Biochemist: The target is the ECF RNA polymerase sigma-E factor from Fundidesulfovibrio: MGKALMGDAQAVRRVLDGDTEAFEVLVRTHQEHLFRLLSRHLPRSEVAEAAQEALLDAYQNLAKLREPDRFRSWLSAIAMRRAADFWREHARRSEKGVDFSDPEQSTWIEELMAEDSAQRFEELAGRREAVKLVETLLDGLGPEDRIAVELFYAEEYGVGEIAEMLGWGESKVKVRLHRARKKMARQCETLLGRGVRP

The starting design is an 83-residue minibinder: SERERRLYRDLRRLRGILRRARRAKDPEERERALREFREALVEMGISPDVANFLARIAPHIVDDEDVLEAFVIILAFIVAAAR

Predicted starting complex, target first:
Amino acid sequence: MGKALMGDAQAVRRVLDGDTEAFEVLVRTHQEHLFRLLSRHLPRSEVAEAAQEALLDAYQNLAKLREPDRFRSWLSAIAMRRAADFWREHARRSEKGVDFSDPEQSTWIEELMAEDSAQRFEELAGRREAVKLVETLLDGLGPEDRIAVELFYAEEYGVGEIAEMLGWGESKVKVRLHRARKKMARQCETLLGRGVRP
Amino acid sequence: SERERRLYRDLRRLRGILRRARRAKDPEERERALREFREALVEMGISPDVANFLARIAPHIVDDEDVLEAFVIILAFIVAAAR
């Protein structure tokens, strides 16, 4: 690959110019990321449909993307809005759960380590602990809070934009982000006592 | 709003350092980037113990862009809590 975003921007422009097959390039490039993102925020049974709907929405609204080199971020926002819609419709008795707490990637890493030589075990063990830390901290948030966090920190949407996307008031967005920060800080301090003091 | 701009600026700085560590061609360049990462965290108000721990796990996660982005989200929480 040449530059990181060159393929996306070019594929977006080609689709907008009528080469609809170029959208398959965008799907192939981003589908794994999209599925992983949605798996962190939706029950497993909902992921495939949400991914398909997000890609269709992105295709149908591609002309609204102002900066073609930001396709991945824009697609992620569309997906997160759909995840938020799901939880808004099911939030009254939300037991949203432990499905997102399954670290499929850590299991994948453990399987890889079982196939590798012993000399690589130490490097993969450190990677496993790092990935586990990240996933454990994110799993400490409820589903709507995790979505808000992704929109704010990863996608850099403002509080007002997030409020519109999630159907919240701006004060609710601020309160939820504040609580998430405090919870993550406490969890990091807890893991430091375990992770730093062998 | 000013707090948000500062946070985004801090996150872009941290993300840039981590990507430099990812792209480093030799161990000295990578270690220099990781030292900058630790120092940046301390400048942002993170305790030296937490900064040291985060700098020790960073090399293990920077090679996967999705894990790197998730890590940056975690850093955002830590930095925002430290002010």

What does the site look like?

Structural biologist: It is mostly helical. Hydrophobic target residues, including Val134, Leu138, Leu141, Val149, Tyr153 and Met184, lie alongside charged ones such as Arg36, Arg40, Glu156, Arg181 and Lys182. Every structure and outcome we discuss is computed, not measured. The starting design has no reliably predicted position on the target.

Biochemist: Each step is compared with the best design so far, the incumbent. What does the binder mutation D64Y do?

Structural biologist: Predicted binding is about the same, so the starting design stays. An acidic loop residue becomes aromatic, but neither version settles into a dependable pose, leaving no contacts to interpret.

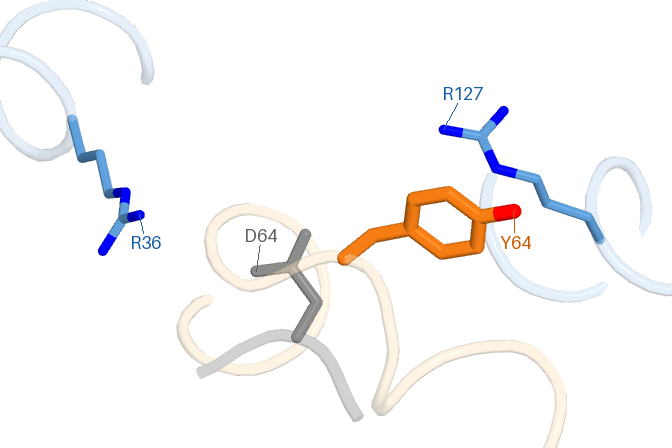
D64Y with target Arg36 and Arg127, showing the old side chain in gray, the new in orange and target residues in blue. Here and below, any dashes link polar atoms that lie close in one sampled model; the text goes by what most predictions agree on, which may be fewer bonds.

Biochemist: What about L7S, in helix 1?

Structural biologist: It makes no appreciable difference to predicted binding and is dropped. Small, polar serine replaces hydrophobic leucine, and the binder's placement remains uncertain.

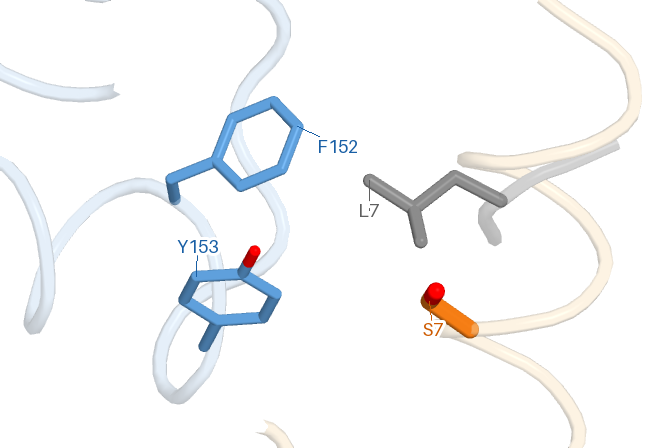
L7S with target Phe152 and Tyr153.

Biochemist: And V50L/H60Y/I73L/A76G, across helices 3 and 4?

Structural biologist: That design is predicted to bind much like the incumbent, which stays. It reshapes two aliphatic side chains, swaps histidine for a larger ring and removes a methyl group, still without yielding a convincing complex.

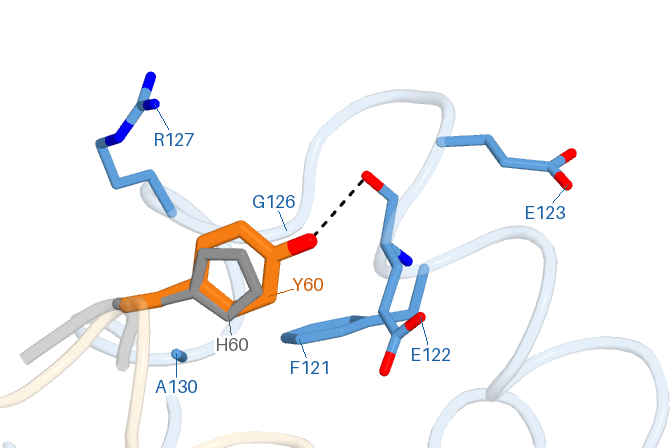
H60Y with target residues including Arg127 and Ala130, the old binder laid onto the new pose.

Biochemist: How does H60Q/A76G fare?

Structural biologist: It is predicted to bind more tightly and becomes the incumbent. There is now a credible pose, with binder Gln60 in helix 3 resting against target Arg127 and binder Gly76 in helix 4 grazing target Tyr153. Flexible glutamine may fit better than a ring, and glycine may leave room for the tyrosine. Neither mutation is isolated, though, and A76G was also in the previous combination, which brought no gain.

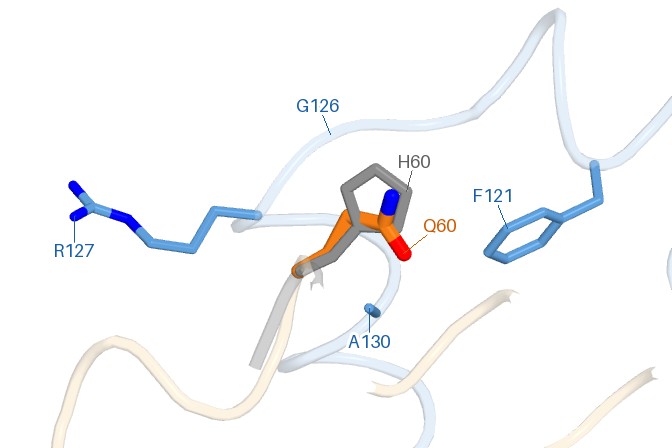
H60Q with target Phe121, Gly126, Arg127 and Ala130, the old binder laid onto the new pose.

Biochemist: From there, what does L7A/R12A/F53Y/R56D do?

Structural biologist: The set is predicted to weaken binding and is discarded. In the incumbent's helix 1, Leu7 lies against target Tyr153 and Arg12 forms a salt bridge with target Glu156. In its helix 3, Phe53 meets target Phe121 and Leu192, while Arg56 pairs with target Glu122. The mutations shorten the first two side chains, add a hydroxyl at a hydrophobic contact and reverse a charge. The pose becomes unreliable, and any of them could be responsible.

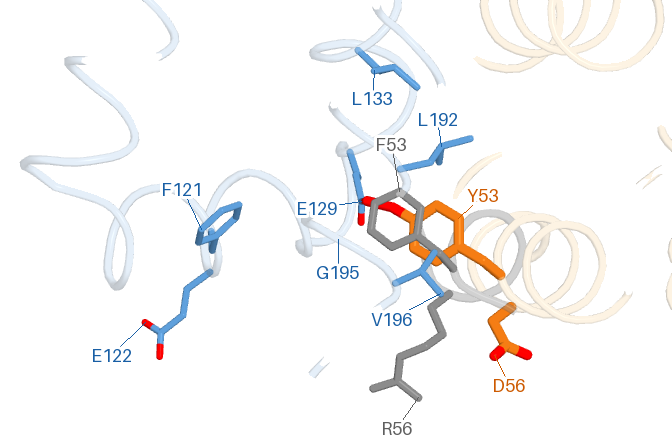
F53Y/R56D with target residues including Phe121, Glu122, Leu133 and Leu192.

Biochemist: What happens with I74Y, in helix 4?

Structural biologist: The design is predicted to bind more weakly, so isoleucine stays. Binder Ile74 nestles against target Val134, Leu137 and Leu138, whereas the tyrosine version has no clear placement. A bulky ring with a polar tip probably fits that aliphatic patch poorly.

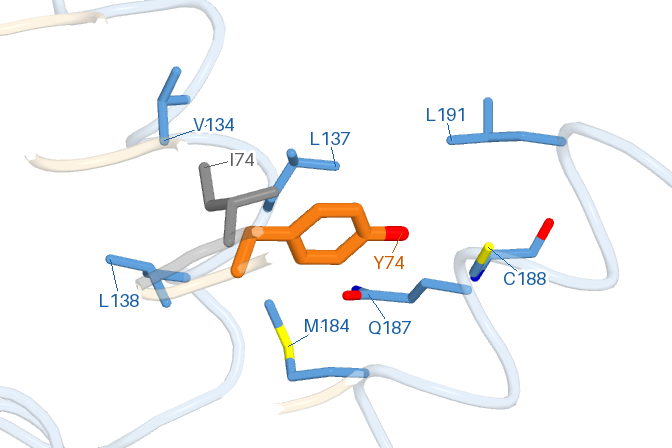
I74Y with target residues including Val134, Leu137, Leu138 and Met184.

Biochemist: And I74M at the same position?

Structural biologist: It too is predicted to weaken binding and is rejected. Again the pose is no longer trustworthy. Methionine is hydrophobic, so tyrosine's polarity cannot explain both results. I infer that the patch prefers isoleucine's compact, branched shape.

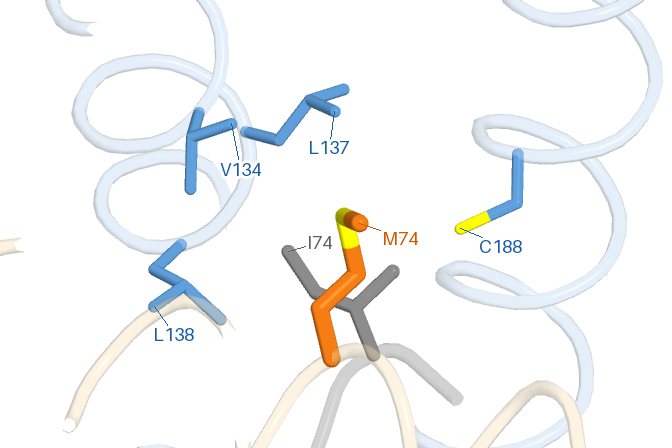
I74M with target Val134, Leu137, Leu138 and Cys188.

Biochemist: What does R12G do?

Structural biologist: Weaker binding is predicted, and the incumbent stands. Binder Arg12 both leans on target Glu156 and pairs with its charge. Glycine can do neither, and the complex becomes uncertain. Losing the salt bridge is a plausible cause, although glycine may also destabilize helix 1.

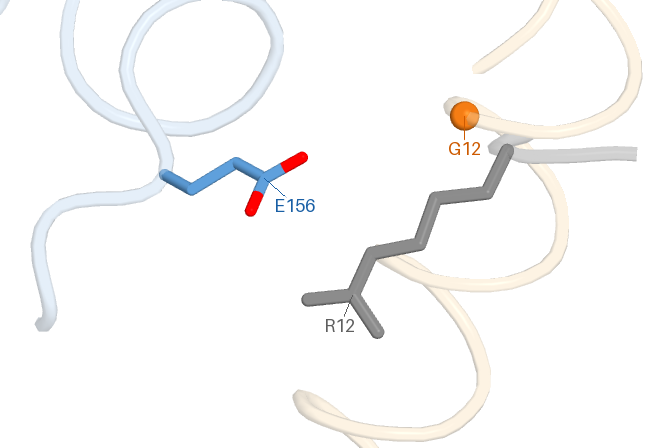
R12G with target Glu156.

Biochemist: How about F77I, in helix 4?

Structural biologist: This mutation is predicted to strengthen binding and is kept. Binder Ile77 retains phenylalanine's contacts with target Val149, Tyr153, Arg181 and Met184, giving up Ala180. Elsewhere, binder Leu11, Gln60 and Ile73 gain contacts with target Tyr153, Ala130 and Val149, respectively, while binder Arg12 loses its packing against target Glu156. Removing the rigid ring may let neighboring side chains settle closer.

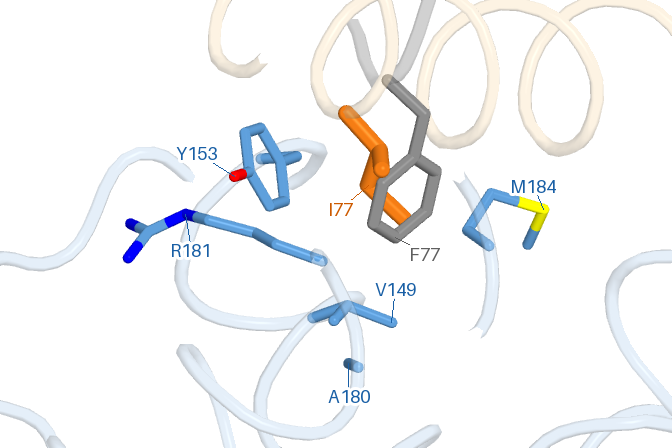
F77I with target Val149, Tyr153, Ala180, Arg181 and Met184.

Biochemist: And I77M at the same position?

Structural biologist: The design is predicted to bind far more tightly and takes over as incumbent. Binder Met77 keeps isoleucine's partners, recovers target Ala180 and reaches target Leu141, which neither earlier residue contacted. A long, flexible chain seems to fill this pocket better than a ring or a short branch.

Binder Ile57, Ile61 and Asp66 also pick up target Leu133, Val131 and Arg40, respectively. The gain comes despite lost salt bridges from binder Arg15 to target Glu156 and from binder Asp66 to target Arg36.

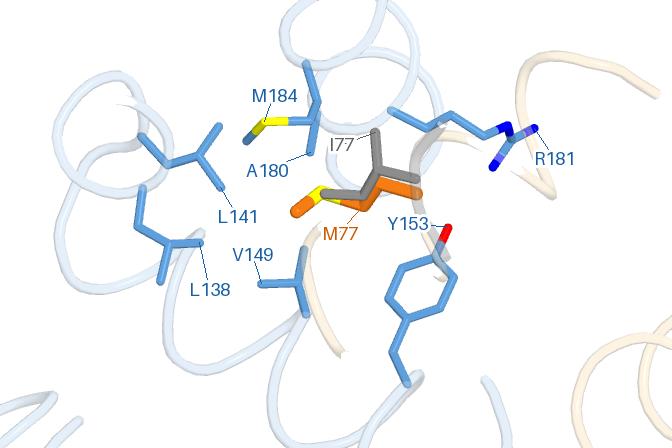
I77M with target residues including Leu141, Val149, Tyr153, Ala180 and Met184.

Biochemist: What comes of V50L/E65Q?

Structural biologist: Predicted binding is essentially unchanged, so neither is kept. Binder position 50 touches target Leu192 with either side chain, and position 65 only brushes target Arg36, charged or not. Binder Arg15 gains a hydrogen bond to the backbone of target Tyr153 and a salt bridge with target Glu156, while binder Asp66 loses its packing against target Arg40, with no evident net benefit.

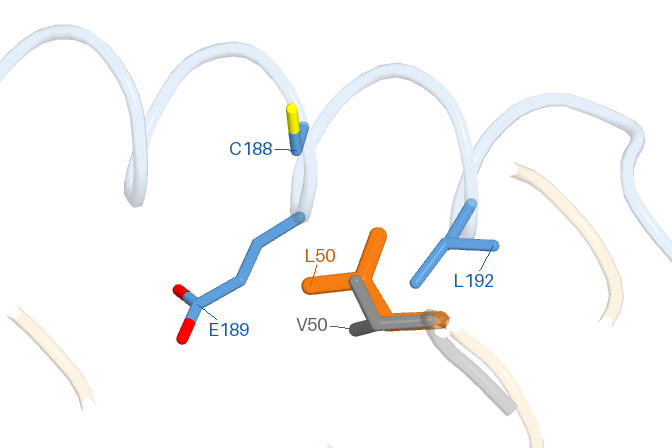
V50L with target Cys188, Glu189 and Leu192.

Biochemist: And A80D, near the end of helix 4?

Structural biologist: It is predicted to bind about as tightly as the incumbent, so alanine stays. Binder Ala80 already touches target Tyr153. Aspartate adds a hydrogen bond to that tyrosine, plus packing and a salt bridge with target Arg181. The contacts alone don't explain the flat result; perhaps stripping water from the carboxylate costs what they return.

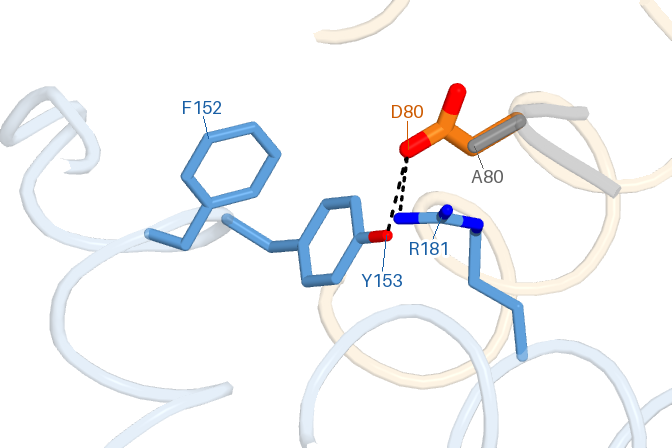
A80D with target Phe152, Tyr153 and Arg181.

Biochemist: What about E65Q/D66S/A70M/A81E, all along helix 4?

Structural biologist: Together they are predicted to strengthen binding, and all are carried forward. Binder Ala70 scarcely reached target Arg40, Val134 and Leu138, whereas Met70 lies against target Arg40, Glu135 and Leu138. Binder Ala81 touched target Arg181; Glu81 forms salt bridges with target Arg181 and Lys182 and also contacts Ala185.

Binder Gln65 now sits against target Arg36, as does binder Ser66, which gives up aspartate's packing and salt bridge with target Arg40. Salt bridges appear from binder Glu69 to target Arg36 and from binder Arg15 to target Glu156, while binder Leu11 leaves target Tyr153. Fuller packing at 70 and complementary charge at 81 are plausible reasons, but this step cannot apportion the credit.

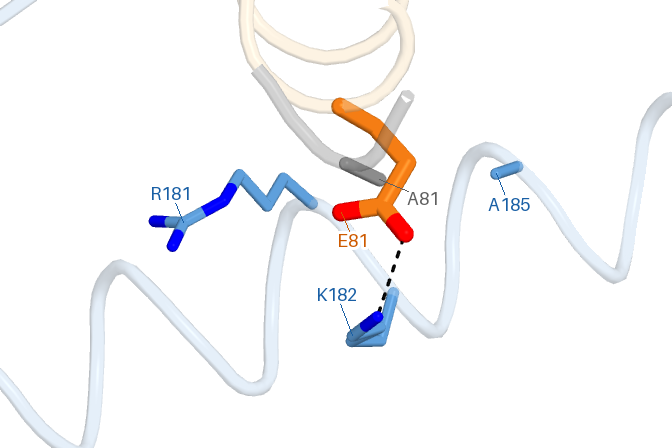
A81E with target Arg181, Lys182 and Ala185.

Biochemist: How does I73L compare?

Structural biologist: Predicted binding holds level, and the incumbent remains. Binder Ile73, in helix 4, contacts target Val149, Glu150 and Ala154. Leucine keeps these and adds target Leu138, suggesting that either isomer covers this surface adequately.

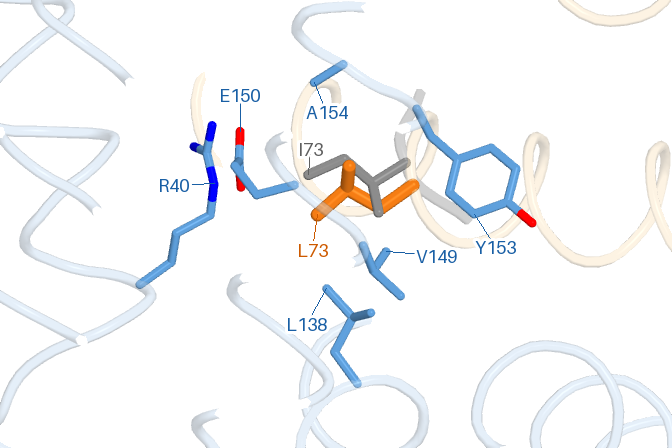
I73L with target residues including Leu138, Val149, Glu150 and Ala154.

Biochemist: What does N52D/V72Q do?

Structural biologist: The pair has little effect on predicted binding and is left behind. These binder positions, in helices 3 and 4, make no persistent contact with the target before or after. A backbone hydrogen bond appears between binder Gln60 and target Arg127, without apparent advantage.

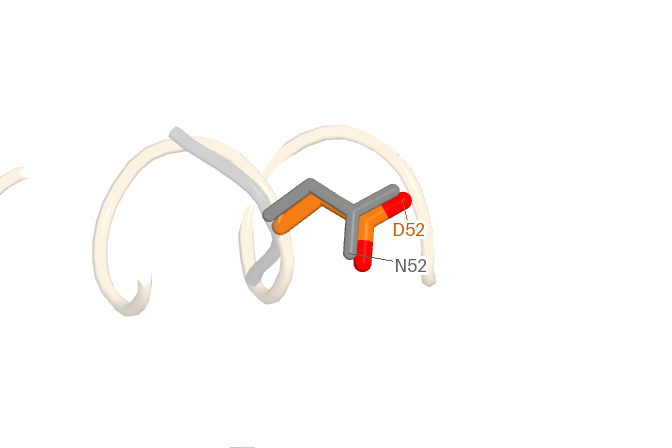
N52D, with no target residue close enough to be drawn.

Biochemist: And R56V, in helix 3?

Structural biologist: Similar binding is predicted, so arginine stays. Binder Arg56 paired with target Glu122 in an earlier incumbent but has no consistent partner in this one, so there is presumably little to lose. Valine makes a hydrophobic contact with target Phe121 that seems to add little.

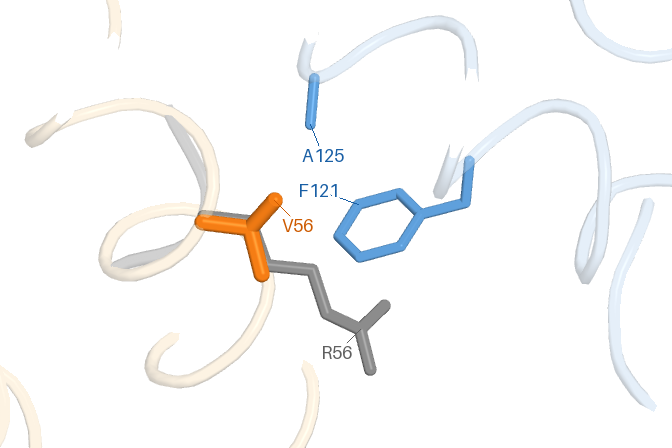
R56V with target Phe121 and Ala125.

Biochemist: What about R23E/A80D?

Structural biologist: Predicted binding barely moves, and neither mutation is adopted. Binder position 23, in helix 1, has no lasting target contact with either charge. Binder Asp80 again adds a hydrogen bond to target Tyr153 and a salt bridge with target Arg181, while binder Glu81 loses touch with target Ala185. Extra polar contacts need not improve a design.

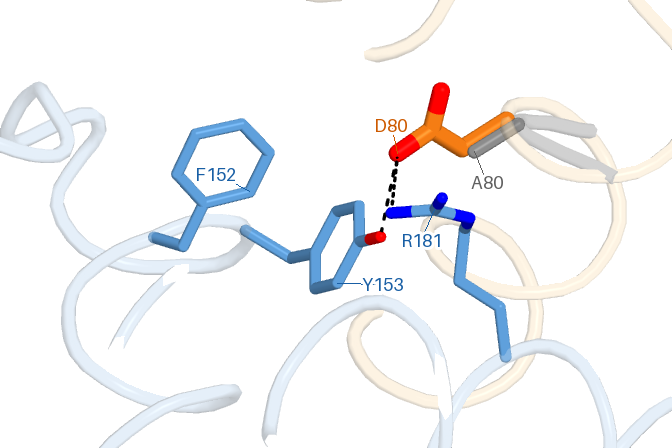
A80D with target Phe152, Tyr153 and Arg181.

Biochemist: Which design is best overall?

Structural biologist: The one carrying H60Q/E65Q/D66S/A70M/A76G/F77M/A81E. It has a confidently modelled interface and is predicted to bind far more tightly than the start: SERERRLYRDLRRLRGILRRARRAKDPEERERALREFREALVEMGISPDVANFLARIAPQIVDDQSVLEMFVIILGMIVAEAR

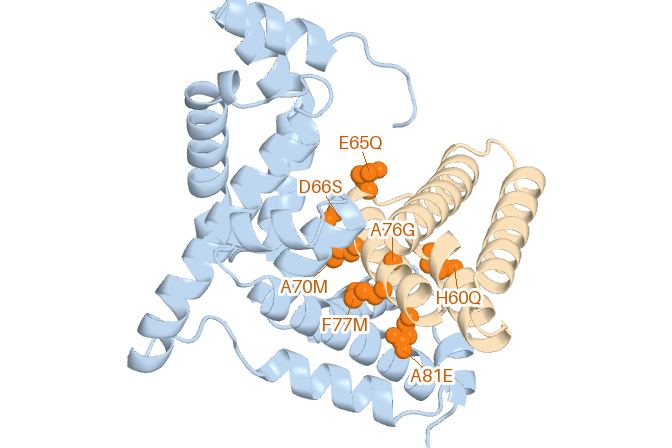
The final complex, with the target pale blue, the binder pale orange and side chains that differ from the start as orange spheres.

Biochemist: So what does this target want from a binder?

Structural biologist: The predictions favor a carefully shaped hydrophobic face on binder helix 4. Position 77 does best with flexible methionine reaching target Leu141, whereas 74 prefers branched isoleucine against target Val134, Leu137 and Leu138. Position 73 accepts isoleucine or leucine. Binder Phe53, Ile57 and Ile61 extend the packing along helix 3.

Around that face, they favor complementary charges: binder Arg12 and Arg15 for target Glu156, binder Glu69 for target Arg36 and Arg40, and binder Glu81 for target Arg181 and Lys182. The binder's Glu81, like its Gln60, Gln65, Ser66, Met70 and Gly76, is supported only as part of a combination.

They argue against tyrosine or methionine at 74 and glycine at 12, and offer no reward for aspartate at 80. Above all, they favor matching side-chain shape to each pocket, since the same isoleucine-to-methionine swap is predicted to weaken binding at 74 and greatly strengthen it at 77.